# Minibinder designs against a bacterial YCII-related domain-containing protein

The target is a YCII-related domain-containing protein from bacteria.

Target sequence: MKYMLLINSPATPQDEPDPEAASFEEWVTYDKSVRESGVHVSGHSLADLTTATVVRVNASGERAVTDGPFAETREVLGGYYVIDVPDLDVALDWAARCPGARGRGSVVVRPIADFD

Starting binder sequence: SLESVSPYTYIMALNAHFMQNYGAKGAEESLDEFYDTIMEYVKKREYTEKEKKLIEAMKKSYEKMKKYIRAR

This is the structural model for those sequences.
């Protein structure tokens, strides 16, 4: 079963450093383990948040386009993995190992709809 | 294998670090140190032309992140 691991960061600045933020070496180790385990389907990092654009369309069909590194939500998507694993428990194990789940970050786990 | 580490991983890690820390005192110095660590990994192998473009995109993102921190 395929799951998307959505790697999020806080949308608003924090006054203190994140003491639990992962090291770069932890990111390298995680990526290697996902790929070598055989569960990896795909994964991408999004470009930096200064490249984000928000489009809204009102009831009259008028388009509003705003620049913004930040959504109106508390979290901003930074990247994702798609993994193929037996069940949700295995997917949650992979999400918990993800450095993006550390500190103020989070990983949202969602099954990919498959109607085959 | 270690040569399978994608430049997407470099970008993802940099973005996560920036977003988790950019409001804090010393955020620019912390970002600089994290970026320097990434660049030590970048030096360890050769890259395809596509991968080199991703690394250049990462360098541009780093400069924008520094400007964003300074503007706060």
């Amino acid at each position: 079963m395929k799951y998307m691991l959505l790697i999020n960061s806080p949308a608003t600045p924090q006054d203190e450093p994140d003491p639990e933020a992962a090291s770069f070496e932890e990111w390298v180790t995680y990526d290697k383990s996902v790929r070598e385990s055989g569960v990896h389907v795909s994964g991408h990092s999004l470009a930096d948040l200064t490249t984000a654009t928000v489009v809204r369309v009102n009831a009259s069909g008028e388009r509003a386009v705003t620049d913004g590194p930040f959504a109106e939500t508390r979290e901003v998507l930074g990247g994702y993995y798609v993994i193929d694993v037996p069940d949700l428990d295995v997917a949650l194990d992979w999400a918990a190992r993800c450095p993006g789940a550390r500190g103020r970050g989070s990983v949202v786990v969602r099954p990919i709809a498959d109607f085959d | 294998s270690l040569e399978s580490v994608s430049p997407y991983t470099y970008i993802m890690a940099l973005n996560a670090h920036f977003m988790q820390n950019y409001g804090a005192k010393g955020a620019e110095e912390s970002l600089d140190e994290f970026y320097d660590t990434i660049m030590e990994y970048v030096k360890k192998r050769e890259y395809t032309e596509k991968e080199k473009k991703l690394i250049e995109a990462m360098k541009k993102s780093y400069e924008k992140m520094k400007k964003y921190i300074r503007a706060r």

All structures and effects on binding described here are computational predictions, not measurements.

1. M12V shortens and branches a side chain in the binder's first helix, where Met12 lies against target Ile7, Trp27, Ser45, Gly79 and Tyr81. The design ranks lower than the starting binder, which remains the working design. The model finds no reliable placement for it, possibly because valine cannot reach across the surface that methionine covers.

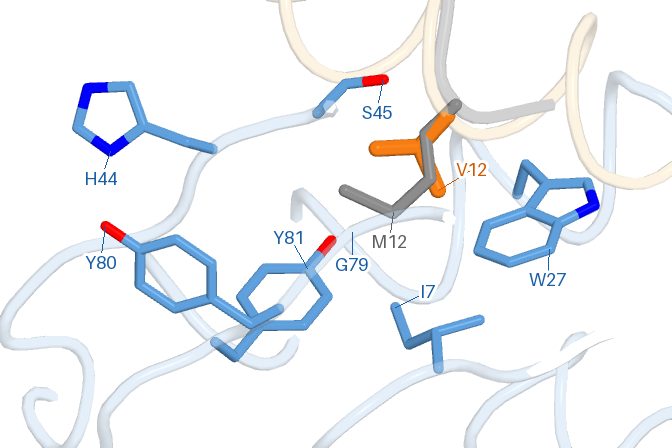
M12V, with the old side chain in gray, the new one in orange and target residues, including Ile7, Trp27 and Tyr81, in blue. Only one of the repeated predictions is pictured each time, with dashes for its possible hydrogen bonds; the text goes by what most predictions agree on, which may be fewer bonds.

2. A13L enlarges the next binder residue, an alanine resting on target Phe24 and Trp27. The predicted effect is strongly negative, and the alanine stays. No dependable complex emerges. Although leucine suits aromatic neighbours chemically, there may be room here for little more than a methyl group.

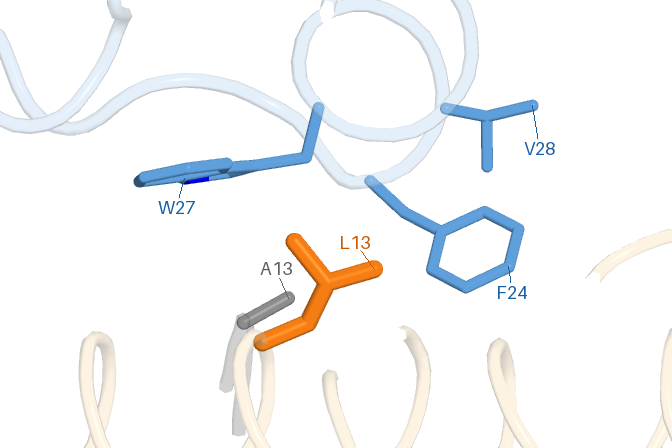
A13L beside target Phe24, Trp27 and Val28.

3. T9K puts a long, positive side chain in place of binder Thr9, which touches target Trp27 and hydrogen-bonds to Asp31. This design ranks far lower and is dropped. Its position on the target is uncertain. Lysine could in principle pair with the aspartate, but its length is probably hard to accommodate.

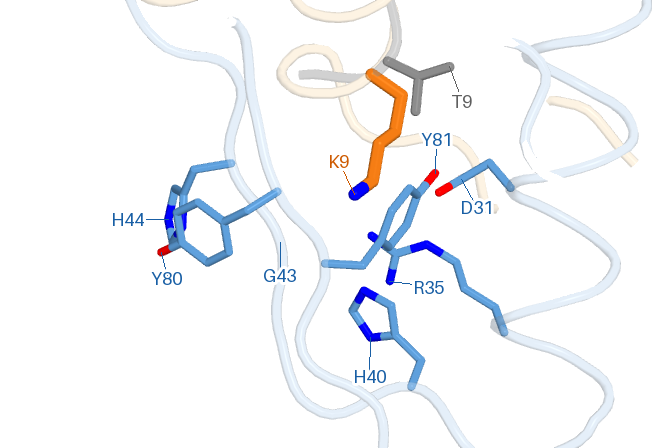
T9K with target Asp31, Arg35, His44 and Tyr81.

4. S1A+S4N+S6T+Y22T changes binder loop residues. The serines only graze the target around Asp31, Lys32, Arg35 and Glu36, while Tyr22 lies on target Thr12 and Pro13 and hydrogen-bonds to the Ala11 backbone. The design is predicted to bind more weakly and is set aside. It has no well-defined bound structure. Losing the tyrosine's reach is a plausible cause, but the replacements cannot be judged separately.

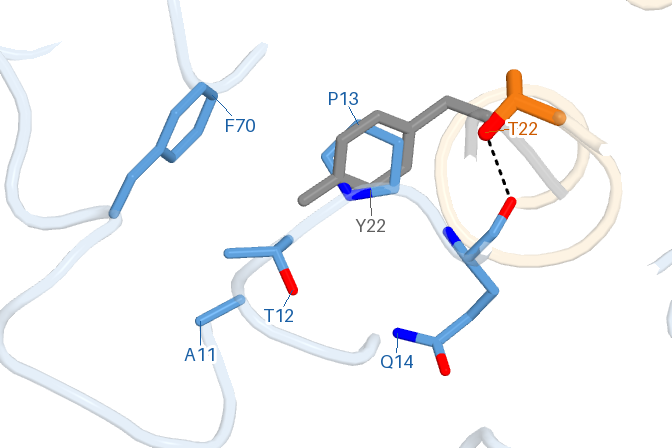
Y22T near target Ala11, Thr12 and Pro13.

5. V5S+Y8G+Y22A+S61N alters several parts of the binder. Val5 brushes target Val28 and Asp31, Tyr8 meets target His44 and Ser45, Tyr22 lies along target Ala11 to Pro13, and Ser61, in the third helix, hydrogen-bonds to target Asp48. The predicted effect is negative, so nothing is kept. The model cannot settle on a binding arrangement. Removing the aromatic rings may cost packing, and glycine may loosen the first helix.

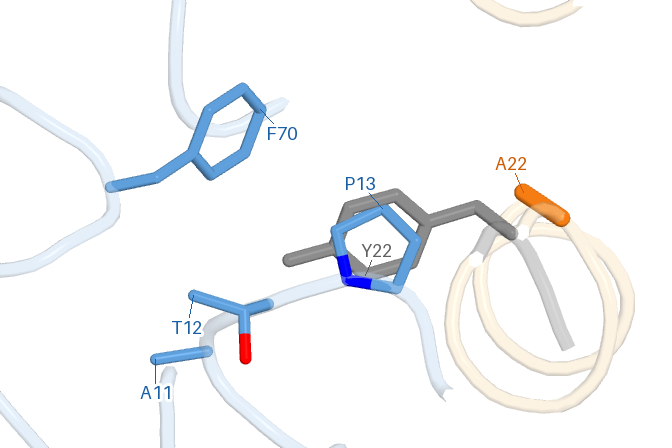
Y22A near target Ala11, Thr12, Pro13 and Phe70.

6. A16F+F34L+M65R+R72Y replaces binder Ala16, which touches target Trp27; Phe34, on target Ser23 and Phe24; Met65, just within reach of target Asp48; and Arg72, on target Pro13. The ranking is about level, and the working design is unchanged. The binder shifts, with Phe16 against target Ile7, Trp27, Ser45 and Gly79, and Arg65 in a salt bridge with target Asp48. Binder Leu34 and Tyr72 make no lasting contact, so gains and losses may cancel.

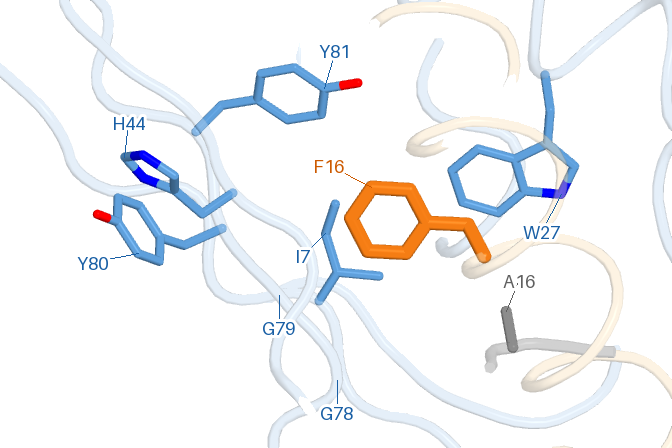
A16F among target Ile7, Trp27, Gly79 and Tyr81.

7. M19I introduces a branched side chain late in the binder's first helix, where Met19 contacts target Ser9, Ala11, Leu49 and Phe70. By the model, this design is much less likely to bind, and methionine is retained. There is no trustworthy complex to inspect. Both residues are hydrophobic, which suggests that methionine's length and flexibility matter here.

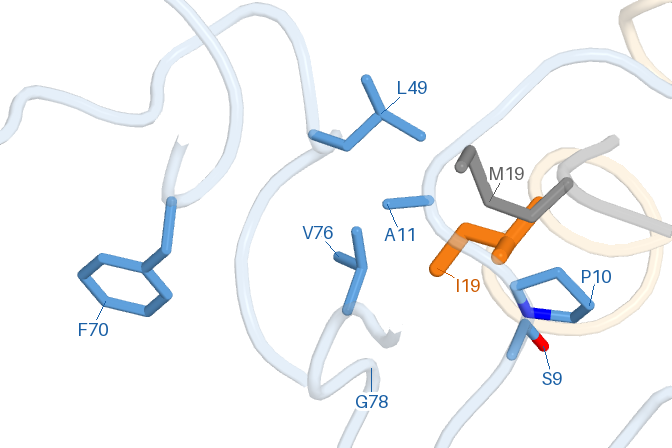
M19I with target Ser9, Ala11, Leu49 and Phe70.

8. Y8H+Q20R changes both ends of the first helix. Binder Tyr8 rests on target His44 and Ser45, while Gln20 touches target Asp18 and has hydrogen bonds with Arg102 and Arg104. The pair ranks higher and becomes the working design. His8 stays against target His44 and hydrogen-bonds to the side chain and backbone of Ser45. Arg20 reaches target Pro10 and bonds to the Gly100 backbone. Better-placed polar groups at either site could explain the gain.

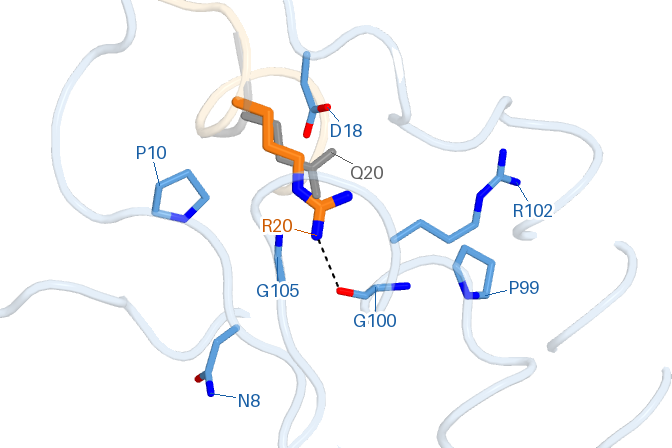
Q20R with target Pro10, Asp18, Gly100 and Arg102.

9. A16G+T37W removes the binder methyl group that touches target Trp27 and enlarges a second-helix residue lying on target Phe24. Predicted binding is far weaker, and both replacements are discarded. The model gives no clear placement. Glycine may destabilize the helix, tryptophan may crowd the target's phenylalanine, or both.

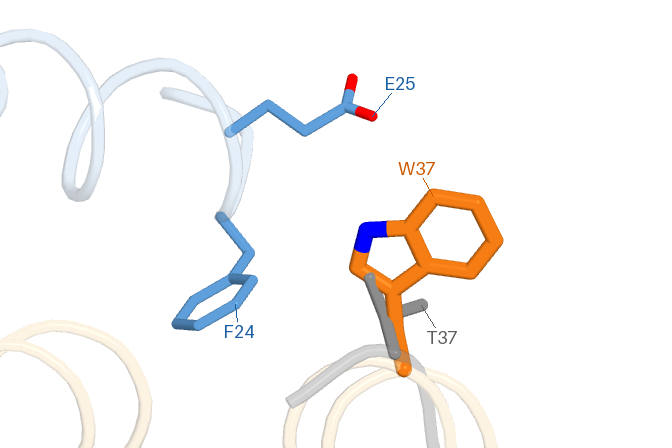
T37W beside target Phe24 and Glu25.

10. N21F puts an aromatic ring in place of binder Asn21, which hydrogen-bonds to the backbone of target Asp18. The predicted effect is positive, and the replacement is carried forward. Phe21 lies against target Pro17 and Ala21. Covering these nonpolar loop residues is probably worth more than a hydrogen bond that water can also supply.

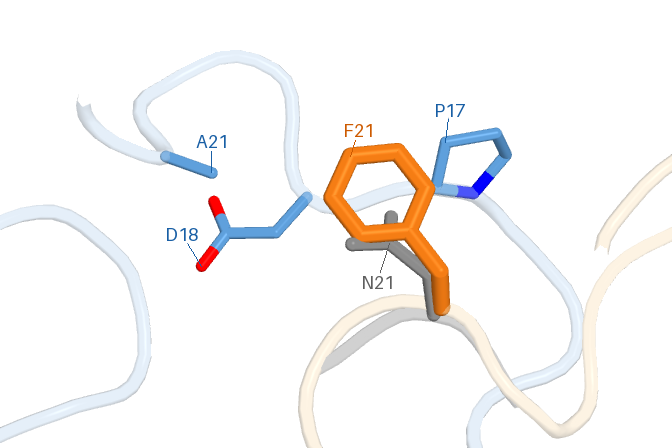
N21F beside target Pro17, Asp18 and Ala21.

11. Y22R changes the binder loop tyrosine, which in the working design rests on target Thr12 and Pro13. The result is predicted to bind more tightly and takes over as the working design. Arg22 keeps the contact with target Pro13 and hydrogen-bonds to the Ala11 backbone. A long side chain with a polar tip seems to suit this loop, offering reach that the earlier threonine and alanine lack.

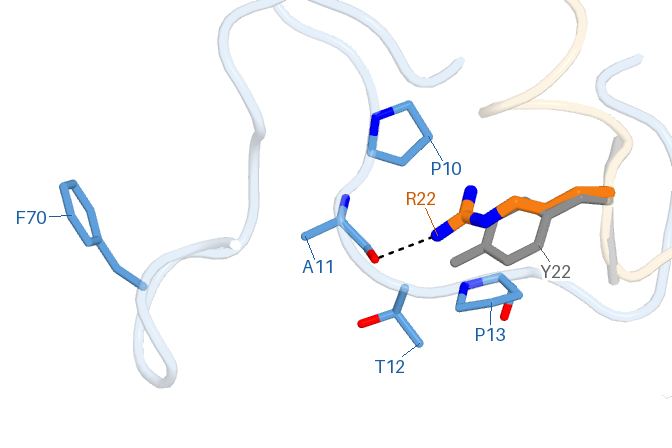
Y22R with target Ala11, Thr12 and Pro13.

12. T9A+A16S+K43G+K50E replaces binder Thr9, which touches target Trp27 and hydrogen-bonds to Asp31; Ala16, also on target Trp27; and lysines in the second and third helices that make no consistent target contact. The design ranks higher, and all four replacements are kept. Ala9 sits against target Asp31 without the hydrogen bond, and Ser16 still meets target Trp27. A small residue at position 9 may let the helix sit more comfortably, consistent with the lysine result, but no single replacement can be credited.

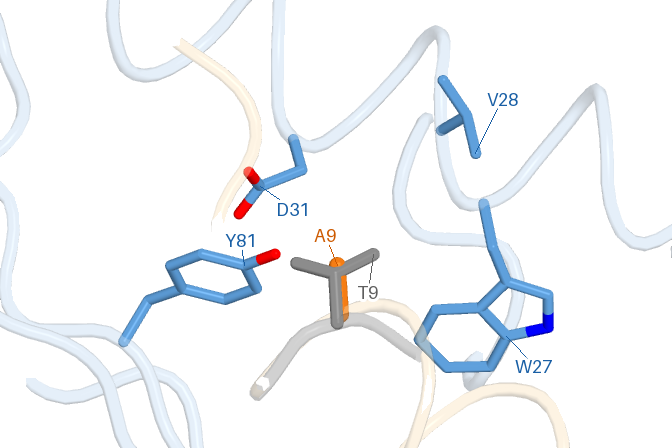
T9A with target Trp27, Val28, Asp31 and Tyr81.

13. A13M+G23I enlarges binder Ala13, on target Phe24 and Trp27, and binder Gly23, a loop residue skimming target Pro13, Gln14 and Asp15. The design ranks far lower and is not kept. Its bound arrangement is unresolved. Crowding at position 13 would agree with the leucine result, though the loop may also need glycine's flexibility.

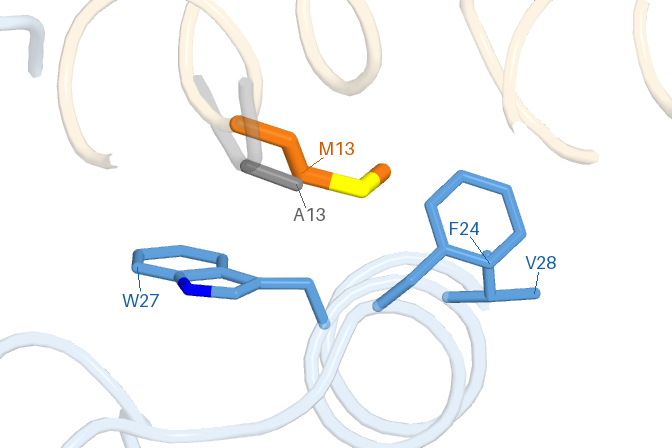
A13M beside target Phe24, Trp27 and Val28.

14. A24R lengthens a binder loop alanine that touches target Glu16 and Pro17 and shares a backbone hydrogen bond with Gln14. The predicted effect is negative, so alanine stays. Arg24 keeps the backbone bond and the contact with target Pro17, but loses Glu16 instead of pairing with it. Binder Arg20 also loses its backbone bond to target Asp18, suggesting that the extra bulk disturbs the fit along this loop.

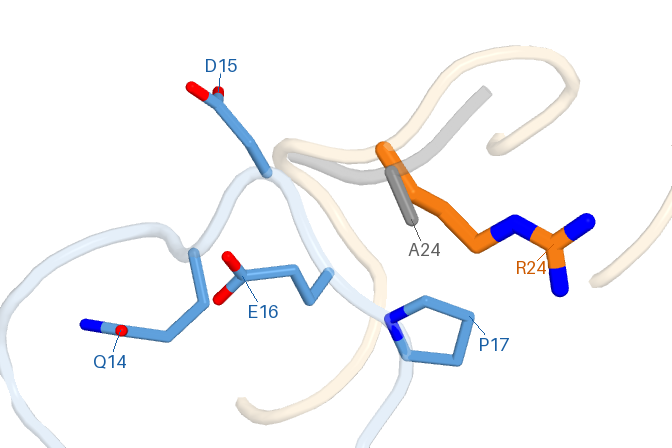
A24R along target Gln14, Asp15, Glu16 and Pro17.

15. I38Y places an aromatic residue in the binder's second helix, where Ile38 contacts target Phe24. The model finds this design less likely to bind, and isoleucine is retained. Tyr38 still meets target Phe24, while binder Phe34 loses target Ser23, and binder Tyr10 and Tyr41 gain target Val28 and Glu25, respectively. These contacts do not clearly explain the decline.

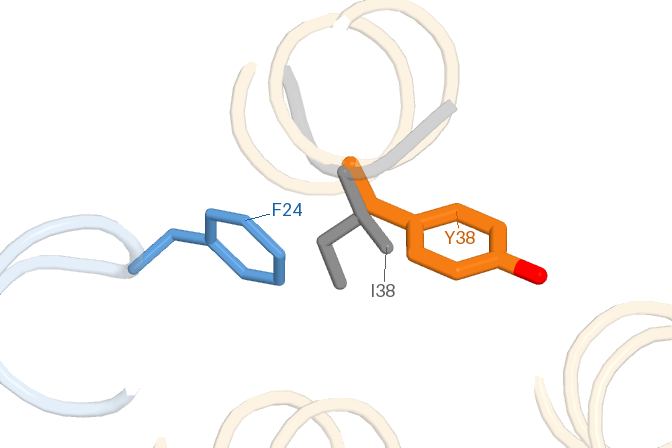
I38Y beside target Phe24.

16. R20Q restores the binder's original glutamine. Arg20 lies on target Pro10, forms a salt bridge and a backbone hydrogen bond with Asp18, and bonds to the backbones of Gly100 and Arg102. The reversal ranks lower, so arginine remains. Gln20 makes only glancing contact with the target. This isolates a benefit from arginine in the working design, probably owing to its charge and reach.

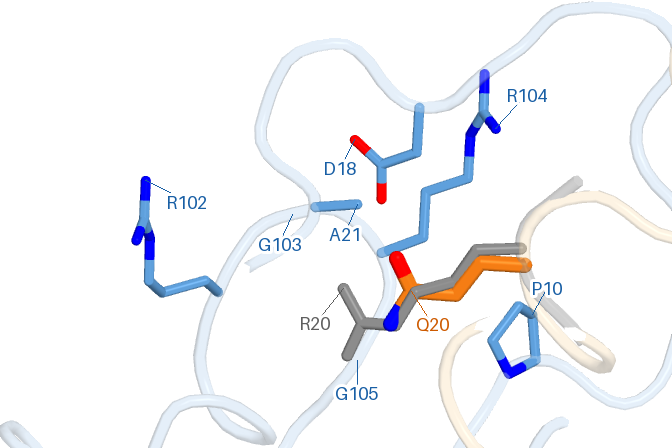
R20Q with target Pro10, Asp18, Arg102 and Arg104.

The best design overall is design 12, which carries Y8H+T9A+A16S+Q20R+N21F+Y22R+K43G+K50E. It ranks far higher than the starting binder, and its interface is modelled with confidence.

Final binder sequence: SLESVSPHAYIMALNSHFMRFRGAKGAEESLDEFYDTIMEYVGKREYTEEEKKLIEAMKKSYEKMKKYIRAR

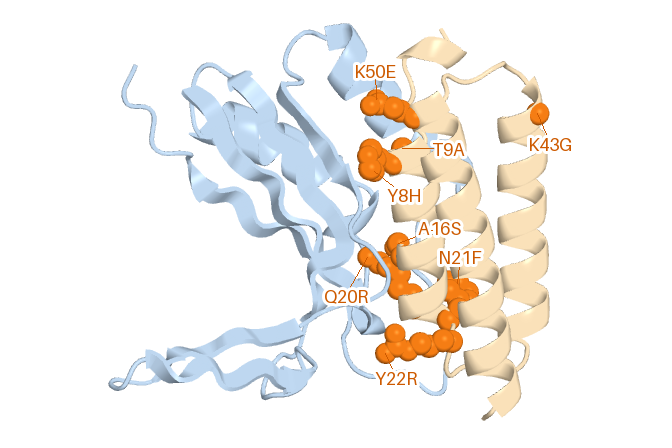
The whole final complex, with the target in pale blue, the binder in pale orange and side chains that differ from the start as orange spheres.

The predictions favor a binder whose first helix fits closely against target Phe24, Trp27 and Asp31, with small residues at binder positions 9 and 13. Position 16 accepts alanine or serine, and even phenylalanine in a shifted complex. Flexible methionines are favored at position 12, against target Trp27, His44, Ser45 and Tyr81, and at position 19, against target Ser9 and Val76. Binder His8 supplies hydrogen bonds to target Ser45, although its benefit is not tested alone. From the second helix, binder Phe34, Thr37, Ile38 and Tyr41 gather around target Phe24.

Along the target's loops, the model prefers arginine at binder position 20 to pair with target Asp18, phenylalanine at 21 to cover target Pro17 and Ala21, arginine at 22 to reach the target Ala11 backbone, and a compact alanine at 24. It disfavors beta-branched replacements for the methionines, bulk at 13 and tyrosine at 38. It also disfavors lysine at 9 and arginine at 24, so a nearby acidic target residue is not by itself a reason to add positive charge.